Scientist: The target is a barstar family protein from Deinococcus pimensis, possibly a single domain of it. The binder is an antibody Fv that sits on a largely helical surface.

Target sequence: MNFKVIIVDCSGVTSEDEFWEAYVRDVNSPHPGFGRNFDAFADSLLGGPGAPVANEVRFVGTASLEALRQGRFLALLKDLAHDAPDTRITFE

Starting Fv: VH: QVQLKQSGPGLVQPSQSLSITCTVSGFFLEDHSVHWVRQSPGKGLEWLGVIEDNGDISYNTPFTSRLSINKDNSKSQVFFKMNSLQSNDTAIYYCARRPVVRHGAFDYWGQGTLVTVSA VL: DILLTQSPVILSVSPGERVSFSCRASQSVSYYLHWYQQRTNGSPRLLIKYASILASGIPSRFSGSGSGTDFTLSINSVESEDIADYYCQQGYQYPVTFGAGTKLELK

Co-folded model of the target and the binder:
Amino acid sequence: MNFKVIIVDCSGVTSEDEFWEAYVRDVNSPHPGFGRNFDAFADSLLGGPGAPVANEVRFVGTASLEALRQGRFLALLKDLAHDAPDTRITFE
Amino acid sequence: QVQLKQSGPGLVQPSQSLSITCTVSGFFLEDHSVHWVRQSPGKGLEWLGVIEDNGDISYNTPFTSRLSINKDNSKSQVFFKMNSLQSNDTAIYYCARRPVVRHGAFDYWGQGTLVTVSA
Amino acid sequence: DILLTQSPVILSVSPGERVSFSCRASQSVSYYLHWYQQRTNGSPRLLIKYASILASGIPSRFSGSGSGTDFTLSINSVESEDIADYYCQQGYQYPVTFGAGTKLELK
């Protein structure tokens, strides 16, 4: 059984919309039903639509996100990711 | 460390208004909703309303005509006002935070404000 | 409005015993069901979120299960500090609603 890691490359992101585009691109979950917001993200980690098919999701290049909400966007992502019961979520 | 600190009166005459200020720290009101819940012996825990991160407001139906919730993001304060109090409004009033997601739990609560409406 | 019915009204147990609290919703709330502890003179304290996820700082003797309409909170070995009222709350839709509570007391 292979350990699967999805890399979400956040480098170059300058807006929240661009972040959600990068997430959808890299998680490879292009479902029209994914809401591209915190609610959809949290639901997907609990098994809802767009759930990552991986043991780990690794966000890299997260320095780009520090401009979003003066750093709070990344903090909120980390808070929600902490609650993921089945997927390890890391931030680099 | 997230905190919600409540102020406001403890003893209120019938027909008067109740005002409570919930001052928050450790988070920004632009990122989280703040809800108001009261607790009484007769009705238990009762949700009164919410002010959302974006400023949208929803009231529980029985209170729409006499409840007003507002906030000042820059002061980290949420303001609760309820008019025309009667004895059955005697309760402990709480402000509580919900995380950024709408289905989330109330993860932090204020200390409560005991409001007694004299007979 | 979604009604939450908690049972029993009172649980009376000895220290070290396992206890279970029931919450039943009048319609499905998916897993958006949360549990709170309230000690005398205290504010509600989040124990379990999303039916089964332990809140930060909550001892592992607490656990939750269920989805849809039937939910259970369990304490696998009751301690004296667990004397409190326990409430369920649905976060599925407005208006937010709570159960009437279950009081835990020690024999």

What does the site offer?

Colleague: All structures and outcomes here are computed rather than measured, with binding changes reflecting how a structure predictor rates each interface. Numbering is sequential along each chain; H: and L: mark the heavy and light chains, and unprefixed residues are the target's. Hydrophobic Phe38, Ala42, Leu46, Leu76 and Leu80 lie among acidic Asp39, Asp43 and Asp83 and basic Arg69 and Arg72. The starting design is our first reference.

Scientist: Would you expect H:p.Val100Thr with L:p.Lys49His to loosen the binder's hold?

Colleague: Yes, it is predicted to loosen. In CDR-H3, valine packs against Phe38 and Leu80, while the more polar threonine keeps only Phe38. Framework L:Lys49 forms a salt bridge with Asp83, which histidine merely grazes. Either loss could be responsible.

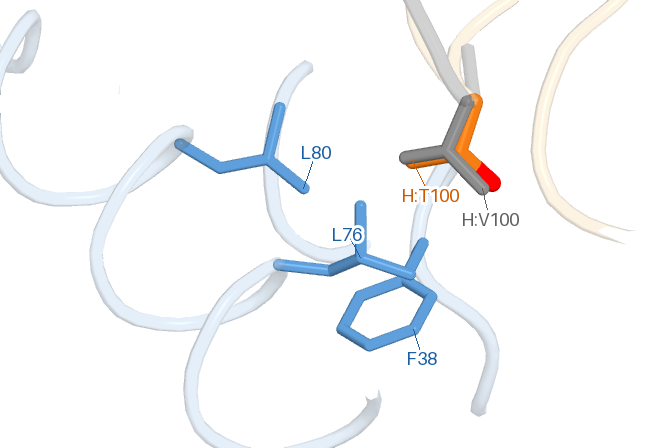
H:p.Val100Thr near Phe38, Leu76 and Leu80, with the old side chain gray, the new one orange and target residues blue. Here and below, any dashes link polar atoms that lie close in one sampled model; the text goes by what most predictions agree on, which may be fewer bonds.

Scientist: Briefly: H:p.Val101Thr plus H:p.His103Arg, and binding?

Colleague: Little predicted effect, so the reference stays. Threonine, branched like valine, still rests against Asp39, Ala42 and Leu80, though it loses Phe38. Nearby in CDR-H3, arginine only brushes Asp43, as histidine does.

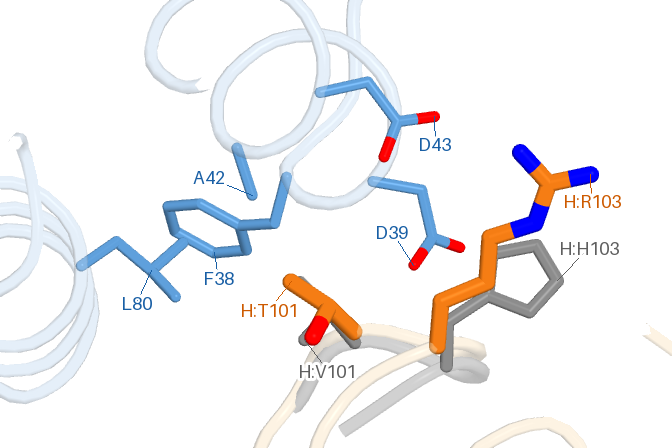
H:p.Val101Thr and H:p.His103Arg near Phe38, Asp39, Ala42, Asp43 and Leu80.

Scientist: Is the mutant with H:p.Val101Ser and L:p.Ile53Thr expected to keep, gain or lose binding?

Colleague: It is likely to lose binding. Serine hardly reaches Asp39, Ala42 or Leu80 and misses Phe38, suggesting it is too small. The CDR-L2 substitution drops a faint contact with Leu46 and may contribute. L:Tyr32 now leans on Leu46, but we keep the reference.

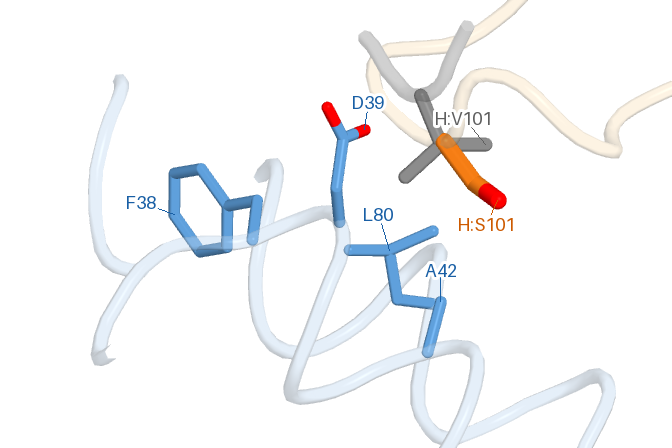
H:p.Val101Ser near Phe38, Asp39, Ala42 and Leu80.

Scientist: Does H:p.Phe28His with L:p.Tyr31Pro weaken or strengthen binding?

Colleague: It strengthens predicted binding, and this mutant becomes the reference. In CDR-H1, histidine lies against Arg72 just as phenylalanine does. In CDR-L1, proline gives up most of tyrosine's packing on Leu46, yet H:Arg102 gains a salt bridge to Asp43. The Fv may settle differently, though neither substitution can be credited alone.

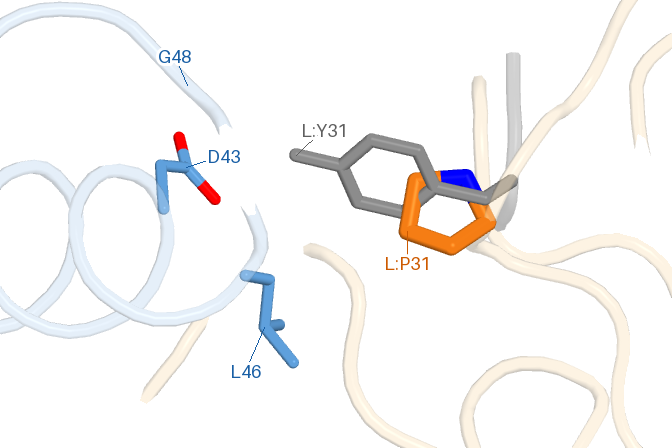
L:p.Tyr31Pro near Asp43, Leu46 and Gly48.

Scientist: Does binding get worse or better with H:p.Arg102Lys, H:p.His103Arg and L:p.Ser52Arg?

Colleague: Better, most likely, so all three enter the reference. H:Lys102 keeps the backbone hydrogen bond to Asp39 but loses arginine's packing there and its salt bridges to Asp39 and Asp43. H:Arg103 just skims Asp43. In CDR-L2, where serine has no lasting contact, L:Arg52 reaches a target loop, packing on Pro85 and pairing with Asp86. That reach may help, but it is not tested separately.

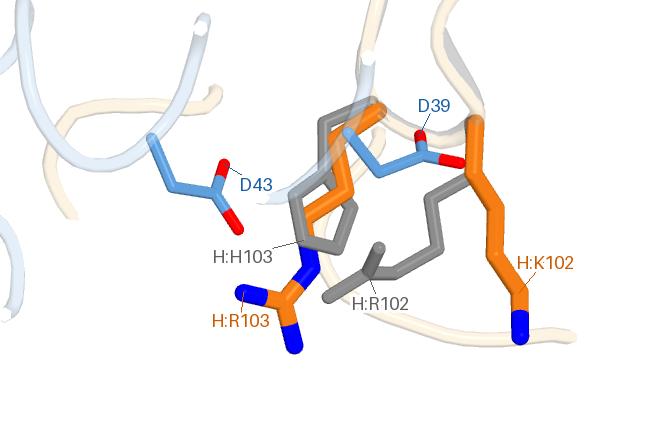
H:p.Arg102Lys and H:p.His103Arg near Asp39 and Asp43.

Scientist: What happens to affinity with H:p.Lys102Leu, L:p.Tyr32Ser and L:p.Tyr50Lys?

Colleague: Predicted affinity falls sharply, and the mutant is dropped. The model cannot place it reliably, so its contacts are unknown. In the reference, H:Lys102 meets Asp39, L:Tyr32 hydrogen-bonds to Asp43 and L:Tyr50 covers Leu46. Removing a positive charge near the acids along with two aromatic contacts is plausibly too much.

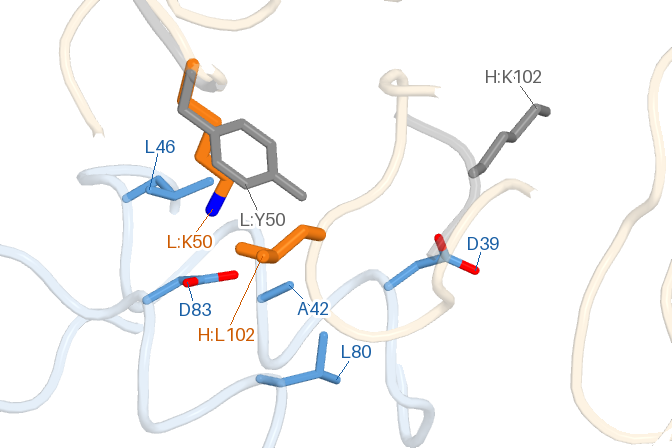
L:p.Tyr50Lys and H:p.Lys102Leu laid onto the reference pose, near Asp39, Ala42, Leu46, Leu80 and Asp83.

Scientist: Would you expect L:p.Gln93Ser to loosen the hold?

Colleague: No, the modelled hold is about the same. Neither side chain at this CDR-L3 position engages the target consistently, and the reference keeps glutamine.

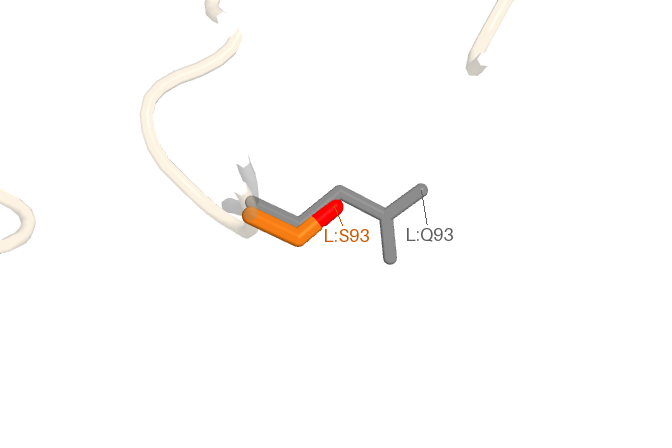
L:p.Gln93Ser, with no target residue close enough to draw.

Scientist: Briefly: H:p.His28Phe plus L:p.Arg52Lys?

Colleague: No clear effect on predicted binding, and the reference stands. Either ring packs against Arg72. Lysine keeps the charge but loses the contacts with Pro85 and Asp86. Unless the substitutions offset each other, those contacts matter less than they appear to.

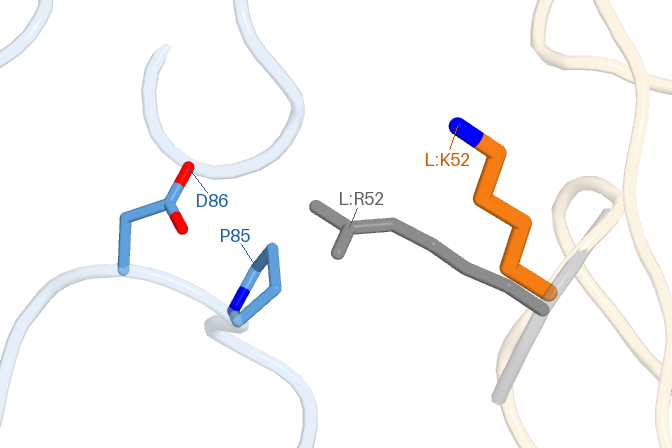
L:p.Arg52Lys near Pro85 and Asp86.

Scientist: Should the H:p.Ser33Gly mutant keep, gain or lose binding?

Colleague: It is likely to gain, and becomes the reference. The contacts do not explain this: neither residue at this CDR-H1 position holds onto the target, and H:Val101 even loses its packing on Phe38. Glycine may give the neighbouring loops room to adjust.

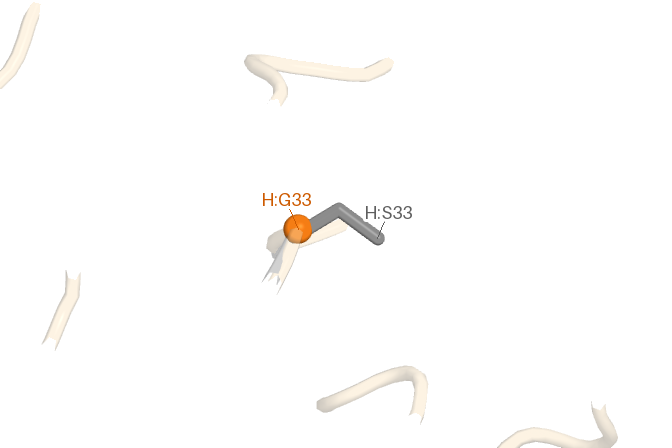
H:p.Ser33Gly, with no target residue close enough to draw.

Scientist: Do H:p.Lys102Glu, L:p.Gly91Ala and L:p.Gln93Ser together weaken or strengthen binding?

Colleague: They greatly weaken it in the prediction, leaving no trustworthy pose, and are discarded. In the reference, H:Lys102 lies against Asp39 and bonds to it through the backbone; glutamate there would probably be repelled. The two CDR-L3 positions have no stable target contact, and the serine is neutral alone, but alanine could disturb the loop.

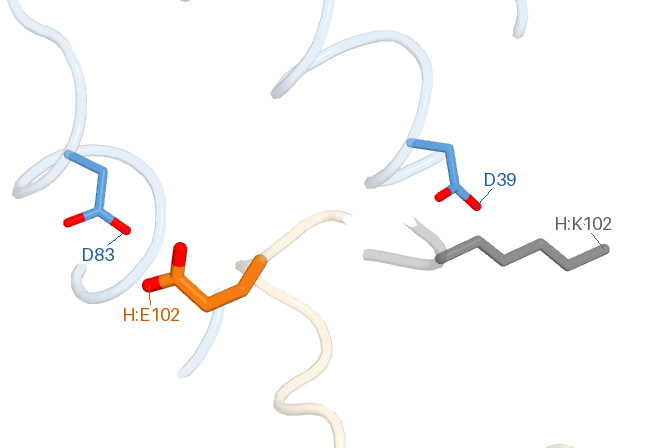
H:p.Lys102Glu laid onto the reference pose, near Asp39 and Asp83.

Scientist: Is binding worse or better with H:p.Glu30Pro and L:p.Tyr32Arg?

Colleague: Much worse, most likely, so the reference stays. Arginine replaces tyrosine's hydrogen bond to Asp43 with a salt bridge, and H:His28 gains a hydrogen bond to Arg72, while proline loses only a glancing contact with Arg69. That hardly accounts for the drop. Proline may distort CDR-H1, or tyrosine's ring may fit better than arginine.

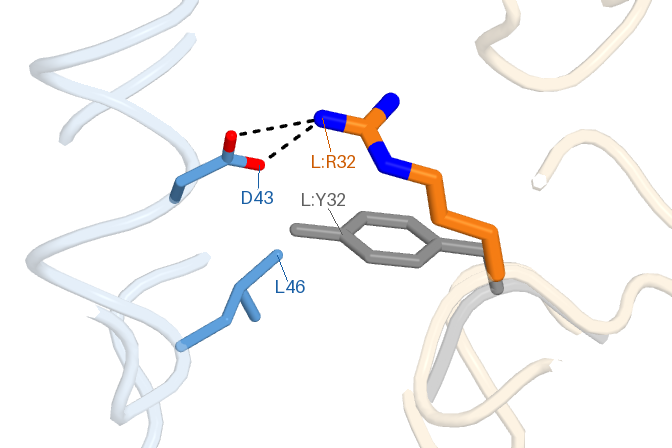
L:p.Tyr32Arg near Asp43 and Leu46.

Scientist: What happens to affinity with H:p.Val101Thr and L:p.Ala51Gly?

Colleague: Predicted affinity holds steady, and neither is adopted. Threonine adds Phe38 and Asp39 to valine's current partners, Ala42 and Leu80, with no evident benefit. The CDR-L2 position has no persistent contact either way.

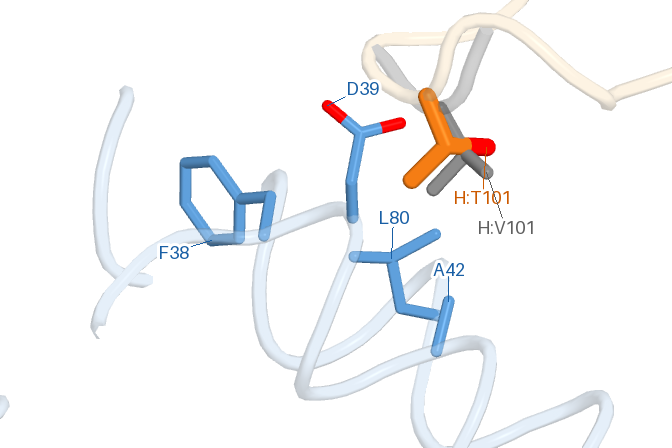
H:p.Val101Thr near Phe38, Asp39, Ala42 and Leu80.

Scientist: Would you expect H:p.Asp31Asn with L:p.Tyr32Asp to loosen the hold?

Colleague: Yes, severely, by the prediction; no dependable pose emerges, and the reference stays. In the reference, H:Asp31 in CDR-H1 forms salt bridges with Arg69 and Arg72 and packs on Arg72 and Leu76. Asparagine removes its charge, while the light-chain substitution would put an acid beside Asp43. Either could be damaging.

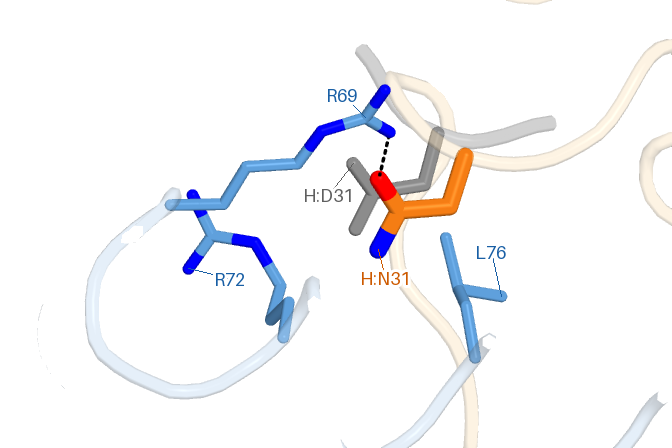
H:p.Asp31Asn near Arg69, Arg72 and Leu76.

Scientist: Briefly: H:p.Arg103Gly plus L:p.Tyr50Asp?

Colleague: They badly impair predicted binding and are left out. Glycine loses the slight touch on Asp43, and H:Lys102 stops packing on Asp39. Aspartate still contacts Leu46, but is a poor chemical match for leucine. The pair also makes the binder more negative opposite an acidic surface, which probably hurts.

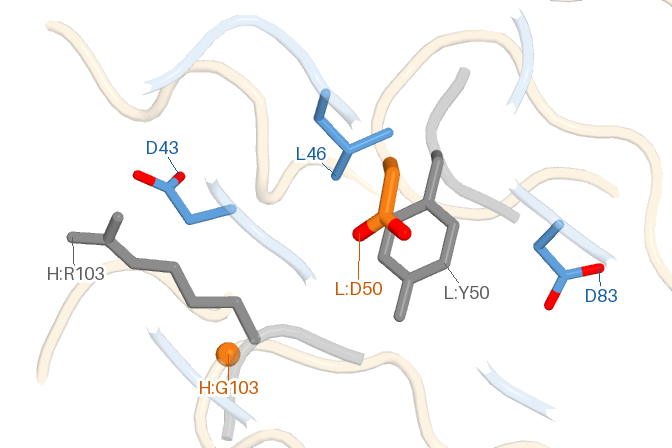
L:p.Tyr50Asp and H:p.Arg103Gly near Asp43, Leu46 and Asp83.

Scientist: Is the mutant combining H:p.Val101Thr, L:p.Ala51Gly and L:p.Gln93Ser expected to keep, gain or lose binding?

Colleague: It is likely to keep it, so the reference is unchanged. Threonine again adds Phe38 and Asp39 to its contacts with Ala42 and Leu80, and neither light-chain position settles against the target. Substitutions tolerated earlier remain so together.

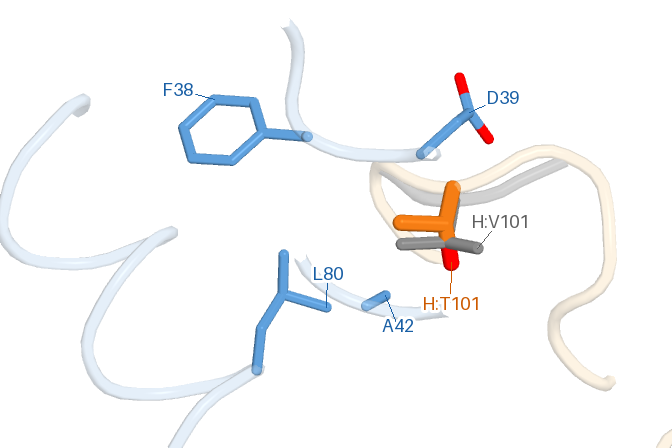
H:p.Val101Thr near Phe38, Asp39, Ala42 and Leu80.

Scientist: Which design is best overall?

Colleague: The current reference, carrying H:p.Phe28His, H:p.Ser33Gly, H:p.Arg102Lys, H:p.His103Arg, L:p.Tyr31Pro and L:p.Ser52Arg. Its interface is modelled with confidence, and its predicted binding is far better than the start's.

Final Fv: VH: QVQLKQSGPGLVQPSQSLSITCTVSGFHLEDHGVHWVRQSPGKGLEWLGVIEDNGDISYNTPFTSRLSINKDNSKSQVFFKMNSLQSNDTAIYYCARRPVVKRGAFDYWGQGTLVTVSA VL: DILLTQSPVILSVSPGERVSFSCRASQSVSPYLHWYQQRTNGSPRLLIKYARILASGIPSRFSGSGSGTDFTLSINSVESEDIADYYCQQGYQYPVTFGAGTKLELK

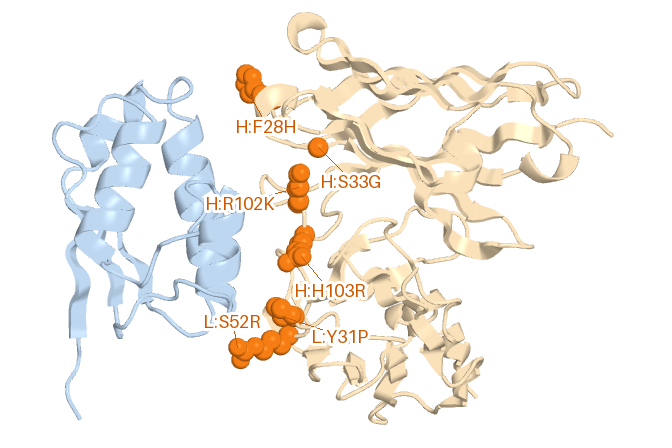
The whole final complex, with the target pale blue, the binder pale orange and side chains that differ from the start as orange spheres.

Scientist: What does this target want from a binder?

Colleague: The predictions favor hydrophobic packing flanked by matched charges, though most evidence comes from combined substitutions. They favor H:Val100 against Phe38, Leu76 and Leu80, valine or threonine at H:101 over Ala42 and Leu80, and L:Tyr50 on Leu46. The basic patch suits acidic H:Asp31, with a ring at H:28 against Arg72. The acids suit a basic residue at H:102 by Asp39, L:Tyr32 at Asp43 and L:Lys49 at Asp83, where L:Ile53 also packs. L:Arg52 reaches Asp86 but may be dispensable, while glycine at H:33 helps without direct contact.

The predictions argue against mutants that put acids near the target's aspartates, neutralize H:Asp31, shrink H:101 to serine or replace L:Tyr32 or L:Tyr50.